# Fitting an antibody Fv to a CENP-V/GFA domain

This site asks a binder to cover aromatic and aliphatic side chains on a set of strands while satisfying the backbone groups and charges around them. The target was a CENP-V/GFA domain-containing protein from leotiomyceta, possibly just one domain of it. All structures and binding effects here were computed, and none was measured experimentally.

Target: MEGTCLCGAVTVTINDSELFSRPRGHLCHCLNCRKTASSAFGSNLAIESEKVTIKGAENMNVYADYDTTSGKCVRRHFCKTCGNPIQSIAEAYPGKTILKMGIFEKVMTPEWESFVKDRHPWISGLEGAVQFKAESGGEKV

Starting Fv: VH: EVQLVESGGGLVQPGGSLRLSCAASGFIFRKSPMTWVRQAPGKGLEWVSVINIKGNTYYADSVKGRFTISRHNSKNTLFLQMNSLRAEDTAVYYCARPRNGVEGAVWGQGTTVTVSS VL: DIQMTQSPSSLSASVGDRVTITCRASQSIDDGLNWYQQKPGKAPKLLIFAAYVLDTGAPSRFSGSGSGTDFTLTISSLQPEDFATYYCQQDQISGPITFGQGTKLEIK

The two are predicted to dock like this:
């Protein structure tokens, strides 16, 4: 499955035959994900970096975000021409990339939502998705 | 405009102690991790320690148990307390702020520590 | 700690040459690899961040590539001011930060 940034300079390919049969996408309602997505929430896929091929990586810039709950860095990649968010590589999730799913035409149904304590009150929780109060895998609501 | 200025280097005997300081200006100090890196004469760069914005600290194996990194955010100051100094600790010590994508990496000019009888 | 091994340890080249320096991490560090240039008596200067991002003010003849364990710094056409020592650095701010042993680039 292929996605591109707005200007076409960066192309991301997901090489996973089980992508839609074994979905693992999530929505994140934390302020940093809302800012990154320029949206009411972030739409993410946490996937093994070896399953992802990026064409035009030299056309990305990286913001190193140190202002995280754990103090661990999140390196946020975006197209330096059109500003489109592409992926985040977090020290907390070694060997994985967090793809920003807005670059893909098709997005699998998210399996969980994180930071739902920060969800805007006019947004309902996604039916069937696990609802985490804060970080993924933590306290459920 | 962004500046890091190290101080507190000098000559010290083996087994002695020294406290290095790094005065920071021109950026929001509390929002950045800070590092110490050293360079022995004629040798390469060696990471010493890092402190993140949550106050967690990490050390190179060569200095664990002897060195303590700390920061005073309201005074924009980074510290390195060096105890049980050894001859192999002789180096120029730099403090550094990593790049965040808006501002580049910044290094001080270094302060020299000499551990010698 | 993660060990960073640079190759070669020293290199002689002429102005105009294409130069390649490699760095290998003892375990995967994702894109968390920086490249520094250091001239004698001066503090290091960042050239490449996150494996491939050219730092502001670094000349466009420098480029970086790689991910995981194997990384490359390339100088497309060597200039007189590029003779220096180059270091790779793994940069996990919440963990060990380590440098390679350095590559000294000299005039042939």
């Amino acid at each position: 499955m292929e996605g591109t940034c707005l200007c076409g300079a960066v192309t991301v390919t997901i090489n996973d035959s089980e992508l839609f049969s074994r979905p693992r996408g999530h929505l994140c309602h934390c302020l940093n994900c809302r800012k990154t997505a320029s949206s009411a929430f972030g739409s993410n896929l946490a996937i093994e970096s070896e399953k992802v091929t990026i064409k035009g990586a030299e056309n990305m810039n990286v913001y190193a975000d140190y202002d995280t709950t754990s103090g661990k860095c999140v390196r946020r990649h975006f197209c330096k021409t059109c500003g489109n968010p592409i992926q985040s590589i977090a020290e907390a999730y070694p060997g994985k990339t967090i793809l920003k799913m807005g670059i893909f035409e098709k997005v699998m149904t998210p399996e969980w939502e994180s930071f739902v304590k920060d969800r805007h009150p006019w947004i309902s929780g996604l039916e069937g998705a696990v609802q985490f109060k804060a970080e993924s895998g933590g306290e459920k609501v | 405009e962004v500046q890091l200025v190290e101080s507190g280097g000098g000559l010290v005997q083996p087994g002695g102690s020294l406290r290095l300081s790094c005065a920071a200006s021109g950026f929001i100090f509390r929002k950045s991790p800070m590092t110490w890196v050293r360079q022995a004469p004629g040798k390469g760069l060696e990471w010493v320690s890092v402190i993140n914005i949550k106050g967690n600290t990490y050390y190179a194996d060569s200095v664990k148990g002897r060195f303590t990194i700390s920061r005073h955010n309201s005074k924009n100051t980074l510290f390195l307390q060096m105890n049980s100094l050894r001859a192999e600790d002789t180096a120029v010590y730099y403090c550094a702020r990593p790049r965040n994508g808006v501002e580049g990496a910044v290094w001080g000019q270094g302060t020299t520590v000499t551990v010698s009888s | 700690d993660i060990q960073m091994t640079q190759s070669p340890s020293s290199l002689s080249a002429s102005v105009g040459d294409r130069v390649t320096i490699t760095c290998r991490a003892s375990q995967s560090i994702d894109d968390g690899l920086n490249w520094y240039q250091q001239k004698p008596g001066k503090a290091p200067k960042l050239l490449i961040f996150a494996a491939y991002v050219l730092d502001t003010g670094a000349p466009s003849r420098f480029s970086g590539s790689g991910s995981g364990t194997d990384f490359t710094l390339t100088i497309s056409s060597l200039q007189p001011e590029d003779f220096a020592t180059y270091y790779c650095q793994q940069d996990q701010i919440s963990g060990p930060i380590t440098f390679g042993q350095g590559t000294k680039l000299e005039i042939k």

Numbering is sequential along each chain, with no antibody scheme applied. In the starting model, heavy-chain CDR-H3 lay along target residues N61 to Y66, while the light chain reached target V62, R75, H77, I89 and E91.

## 1. Heavy-chain G101Q

Heavy-chain G101Q was predicted to bind worse than the starting design, which remained the running best. The CDR-H3 glycine had only grazed target V62 and Y63, whereas glutamine packed against both and against F78. However, heavy-chain N100 lost its backbone hydrogen bond to target A64 and its contact with Y66, suggesting that the added side chain displaced the loop.

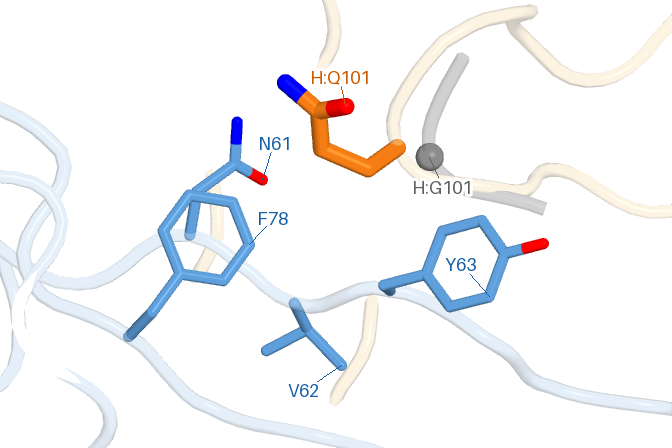
Heavy-chain G101Q, with the old residue in gray, the new one in orange and target N61, V62, Y63 and F78 in blue. Here and below, any dashes link polar atoms that lie close in one sampled model; the text goes by what most predictions agree on, which may be fewer bonds.

## 2. Heavy-chain G101F + light-chain D31I + S94W

This combination was predicted to be severely damaging. Light-chain D31 had formed a salt bridge with target R75 and a hydrogen bond with H77, and the light-chain S94 hydroxyl had bonded to target E91. Hydrophobic replacements probably suit those partners poorly, but the complex could not be modelled reliably, so the cause is uncertain.

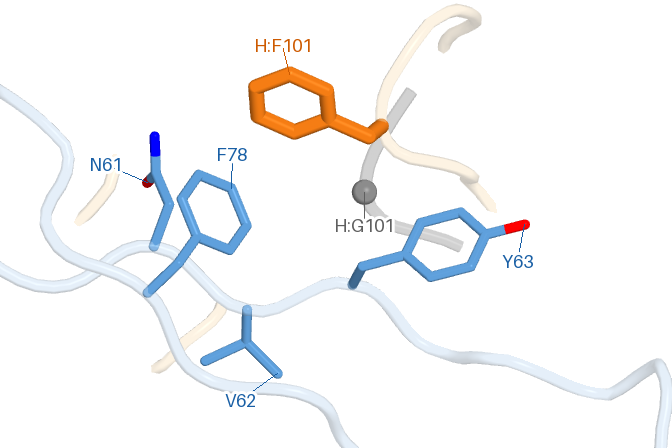
Heavy-chain G101F with target N61, V62, Y63 and F78.

## 3. Heavy-chain P33L + I53V + light-chain D30S

These mutations were predicted to make binding far worse. Originally, heavy-chain P33 and I53 rested against target Y66, and light-chain D30 hydrogen-bonded to the backbone of target G95. No dependable binding arrangement emerged, leaving no new contacts to explain the loss.

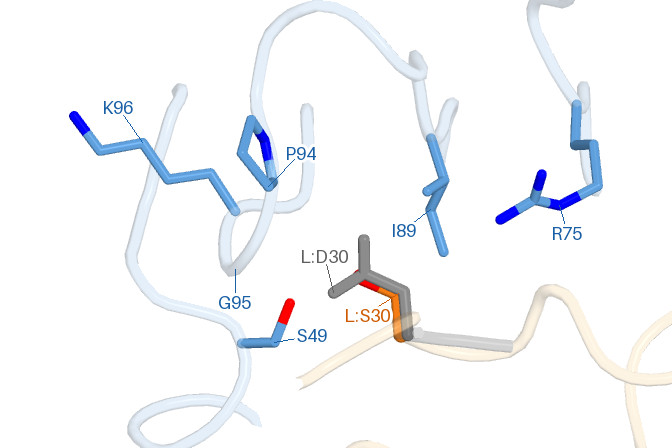
Light-chain D30S with target R75, I89, P94 and G95.

## 4. Heavy-chain K31N + R99W + light-chain F49Q

The set was predicted to be tolerated, without gain, and was not kept. In CDR-H3, tryptophan exchanged arginine's hydrogen bonds to target N61 and V62 for packing against V62, A64 and R75. Meanwhile, light-chain F49Q gave up framework contact with target V62 and A64, so one aromatic may have compensated for the other. Heavy-chain position 31 had no lasting contact either way.

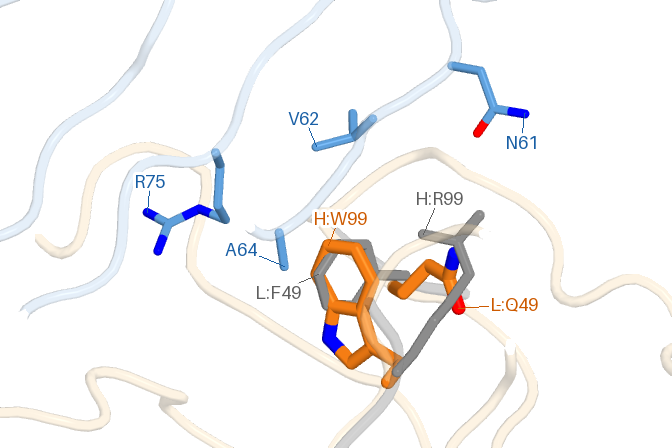
Heavy-chain R99W and light-chain F49Q with target N61, V62, A64 and R75.

## 5. Heavy-chain R99F + N100F + light-chain A50W

This design was predicted to bind far worse. The new rings found partners: heavy-chain F99 and F100 met target A64 and Y66 respectively, and light-chain W50 met target V62 and R75. But light-chain D30 and D31 lost their respective packing against target I89 and R75, so the combined bulk may have disturbed CDR-L1.

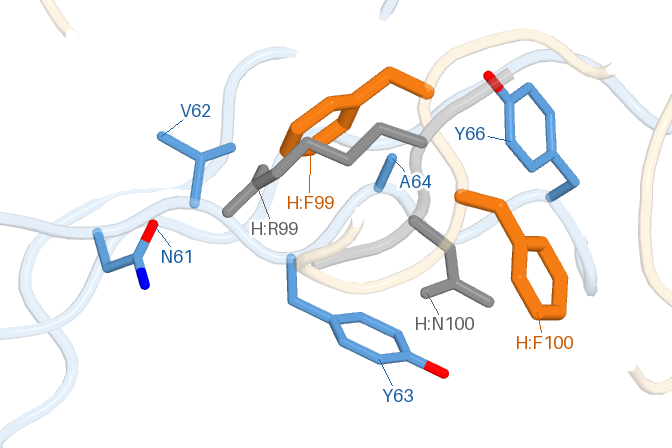
Heavy-chain R99F + N100F with target N61, V62, Y63, A64 and Y66.

## 6. Light-chain I29L

Light-chain I29L was predicted to be neutral and was not retained. Both isomers only brushed target R75 from CDR-L1, which probably left little to gain or lose.

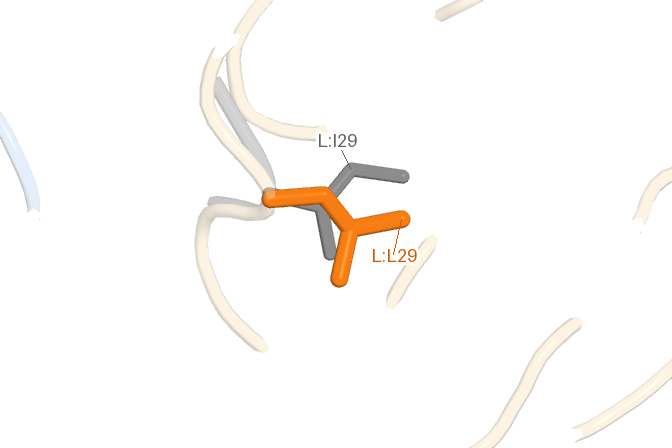
Light-chain I29L, with no target residue near enough to draw.

## 7. Heavy-chain R99E + N100W + light-chain I93H

Together, these were predicted to be damaging. Heavy-chain E99 formed a salt bridge with target R75, heavy-chain W100 lay against target Y66, and light-chain H93 added a hydrogen bond to that tyrosine. CDR-H2, however, lost packing against target D67 and T69. Attractive new pairings apparently did not make up for changes elsewhere.

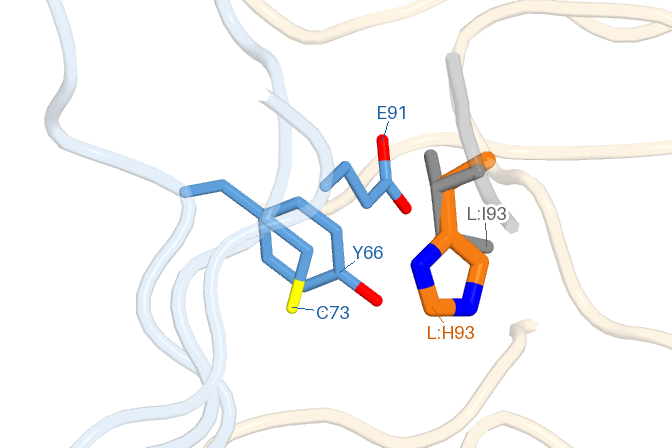
Light-chain I93H with target Y66, C73 and E91.

## 8. Light-chain V53L

Light-chain V53L was predicted to bind far worse. This CDR-L2 position kept target V62 but traded N61 for E58, and heavy-chain R99 and N100 lost their backbone hydrogen bonds to target Y66 and A64. Leucine reaches farther than valine and may have shifted how the whole Fv sat.

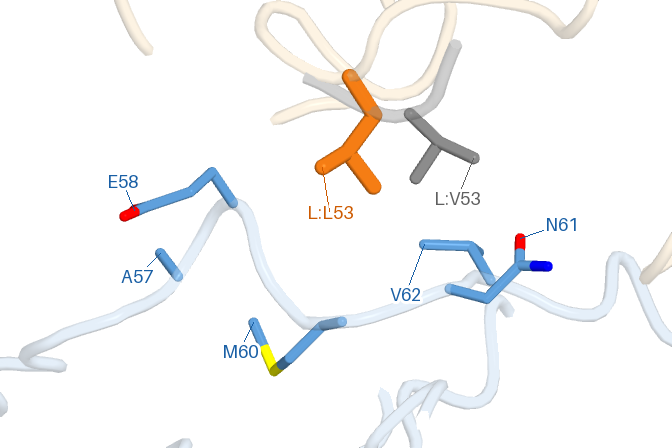
Light-chain V53L with target A57, E58, M60, N61 and V62.

## 9. Heavy-chain R99Q

Heavy-chain R99Q was predicted to be tolerated, leaving the start as the running best. Glutamine dropped the side-chain hydrogen bonds to target N61 and V62 but kept the backbone bond to Y66. Arginine's bonds may have been worth little, as is common when water competes, or a new bond from heavy-chain N56 to target S70 may have compensated.

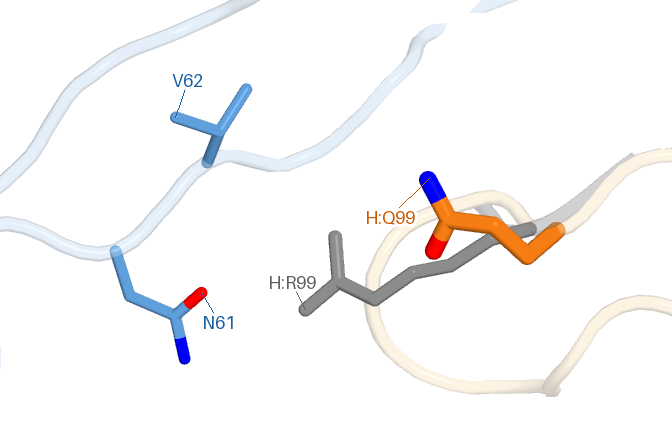
Heavy-chain R99Q with target N61 and V62.

## 10. Heavy-chain N100V

Heavy-chain N100V was predicted to be advantageous and became the running best. Valine kept asparagine's contact with target Y66 but left Y63. The backbone hydrogen bond to target A64 passed to heavy-chain G101, heavy-chain V102 reached target F78, and light-chain F49 reached target R75.

A compact hydrophobic side chain plausibly suits the tyrosine ring. The same CDR-H3 rearrangement appeared with aromatics in designs 5 and 7, alongside other mutations, so it did not guarantee a gain.

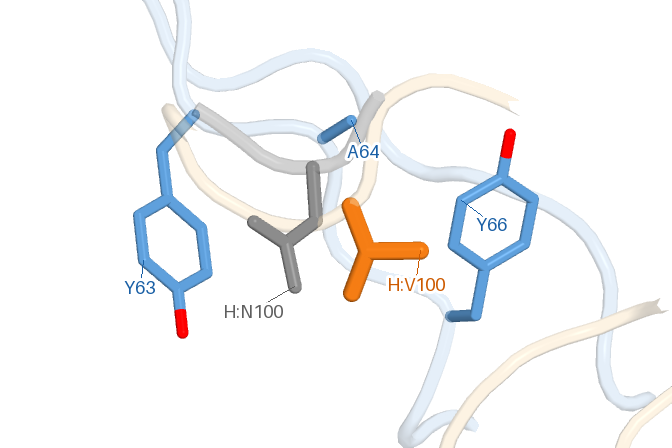
Heavy-chain N100V with target Y63, A64 and Y66.

## 11. Heavy-chain V102N + light-chain Q92F + P96S

Built on heavy-chain N100V, this design was predicted to bind better, and all its mutations joined the running best. In CDR-L3, glutamine had packed against target E91, while phenylalanine also covered A90 and P94, whose nonpolar surfaces suit a ring. Heavy-chain N102 largely withdrew from target Y63 and F78, and light-chain position 96 had no consistent contact before or after. Phenylalanine is a tempting explanation, but it was never tested alone.

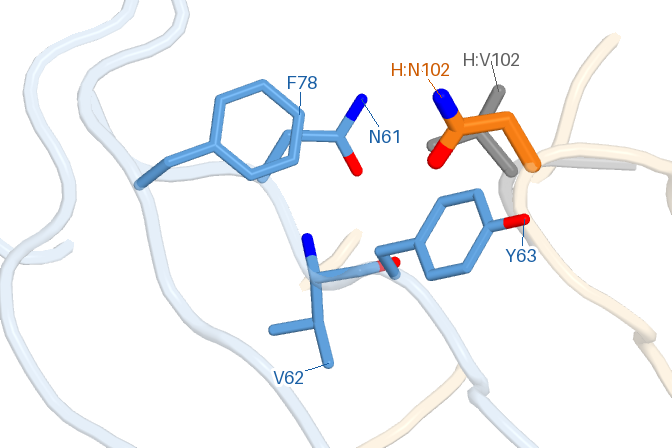
Heavy-chain V102N with target N61, V62, Y63 and F78.

## 12. Heavy-chain N56I

Predicted binding was essentially unchanged by heavy-chain N56I, which was dropped. Either side chain merely skimmed target S70 from CDR-H2, so isoleucine probably had little surface to bury.

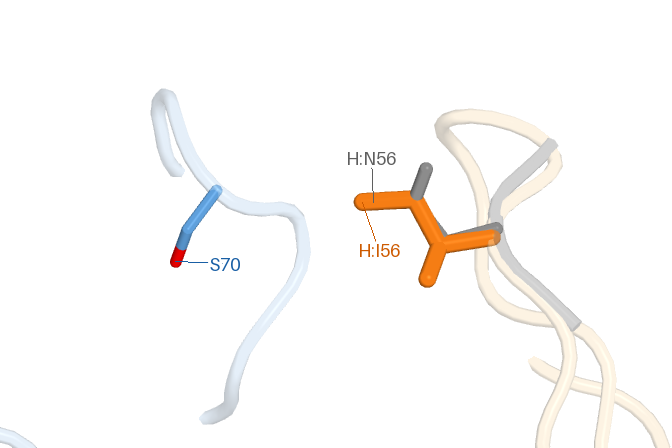
Heavy-chain N56I with target S70.

## 13. Heavy-chain P33M + R99N + N102M

This trio was predicted to be strongly damaging. Heavy-chain M33 still met target Y66, but the shortened residue 99 lost its hydrogen bonds to target N61 and V62, and heavy-chain M102 hardly engaged. Light-chain F49 also left target R75. Since heavy-chain R99Q had been tolerated earlier, the lost bonds alone are an unconvincing explanation.

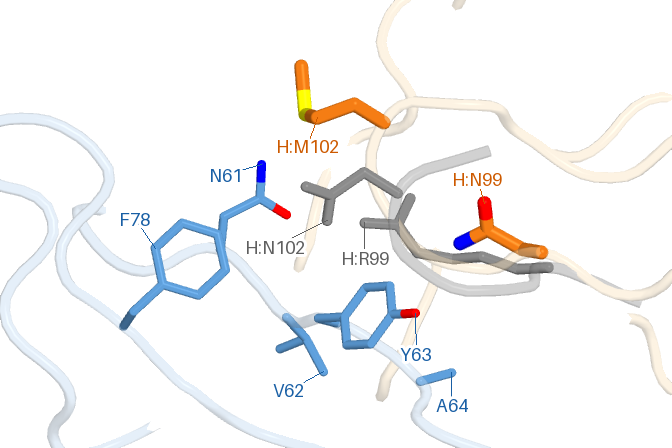
Heavy-chain R99N + N102M with target N61, V62, Y63, A64 and F78.

## 14. Heavy-chain I53K + V100F + G101W

Far worse binding was predicted for this combination. Lysine turned packing against target D67 into a salt bridge, phenylalanine stayed on Y66, and tryptophan added packing and a hydrogen bond to Y63. Yet CDR-H2 lost target T69 and G71, and light-chain D30 lost target I89. Bulk in CDR-H3 may have levered the other loops away.

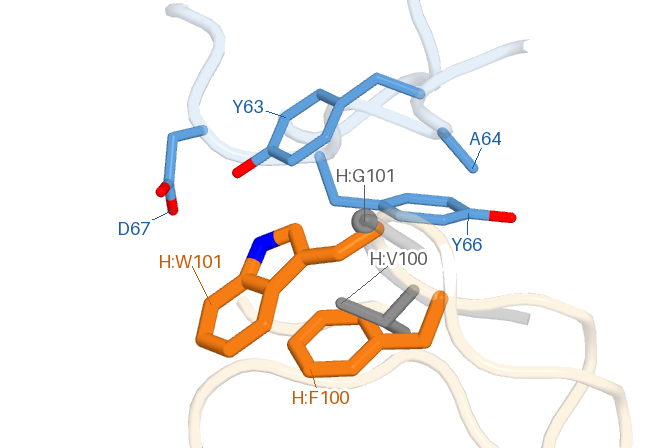
Heavy-chain V100F + G101W with target Y63, A64, Y66 and D67.

## 15. Light-chain Y52T

Light-chain Y52T was predicted to be tolerated and was not adopted. The CDR-L2 tyrosine had covered target A57, M60, V62 and H77 and hydrogen-bonded to the histidine, whereas threonine made no persistent contact. The contacts do not explain why this cost so little.

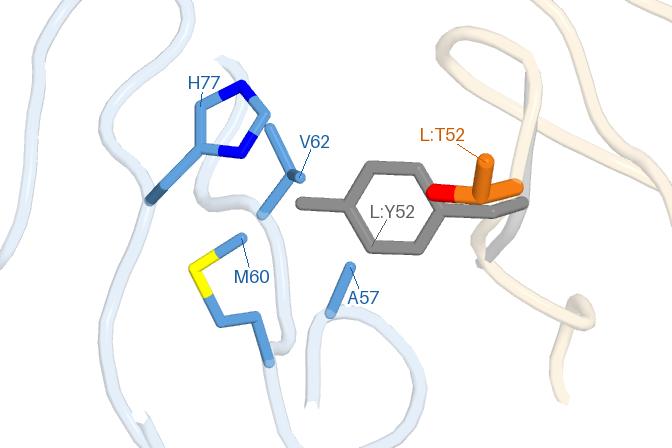
Light-chain Y52T with target A57, M60, V62 and H77.

## The resulting Fv and what the target wants

The overall best was design 11, carrying heavy-chain N100V + V102N and light-chain Q92F + P96S. It was predicted to bind far better than the start, with a confidently modelled interface.

Final Fv: VH: EVQLVESGGGLVQPGGSLRLSCAASGFIFRKSPMTWVRQAPGKGLEWVSVINIKGNTYYADSVKGRFTISRHNSKNTLFLQMNSLRAEDTAVYYCARPRVGNEGAVWGQGTTVTVSS VL: DIQMTQSPSSLSASVGDRVTITCRASQSIDDGLNWYQQKPGKAPKLLIFAAYVLDTGAPSRFSGSGSGTDFTLTISSLQPEDFATYYCQQDFISGSITFGQGTKLEIK

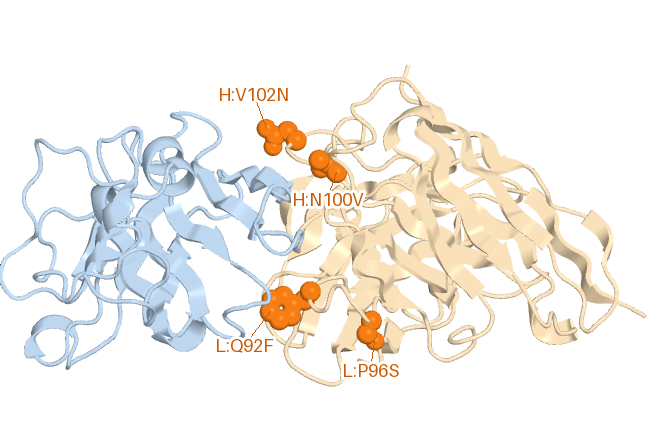
The final complex, with the target in pale blue, the binder in pale orange and side chains that differ from the start as orange spheres.

The predictions favor a compact CDR-H3, with valine at heavy-chain 100 against target Y66 and glycine at heavy-chain 101 bonding to the backbone of target A64. They also favor valine at light-chain 53 beside target N61 and V62 and, less certainly, an aromatic at light-chain 92 over target A90, E91 and P94.

The best model retained polar partners for the target's charges: light-chain D31 for target R75 and light-chain S94 for target E91, though neither was changed alone. Heavy-chain 56 and 99 and light-chain 29 and 52 each tolerated a single substitution.

The predictions argue against adding a large side chain at heavy-chain 101, lengthening light-chain 53, or crowding several aromatics into CDR-H3. Each of those changes, where it could be modelled, gained local contacts while losing others across the interface.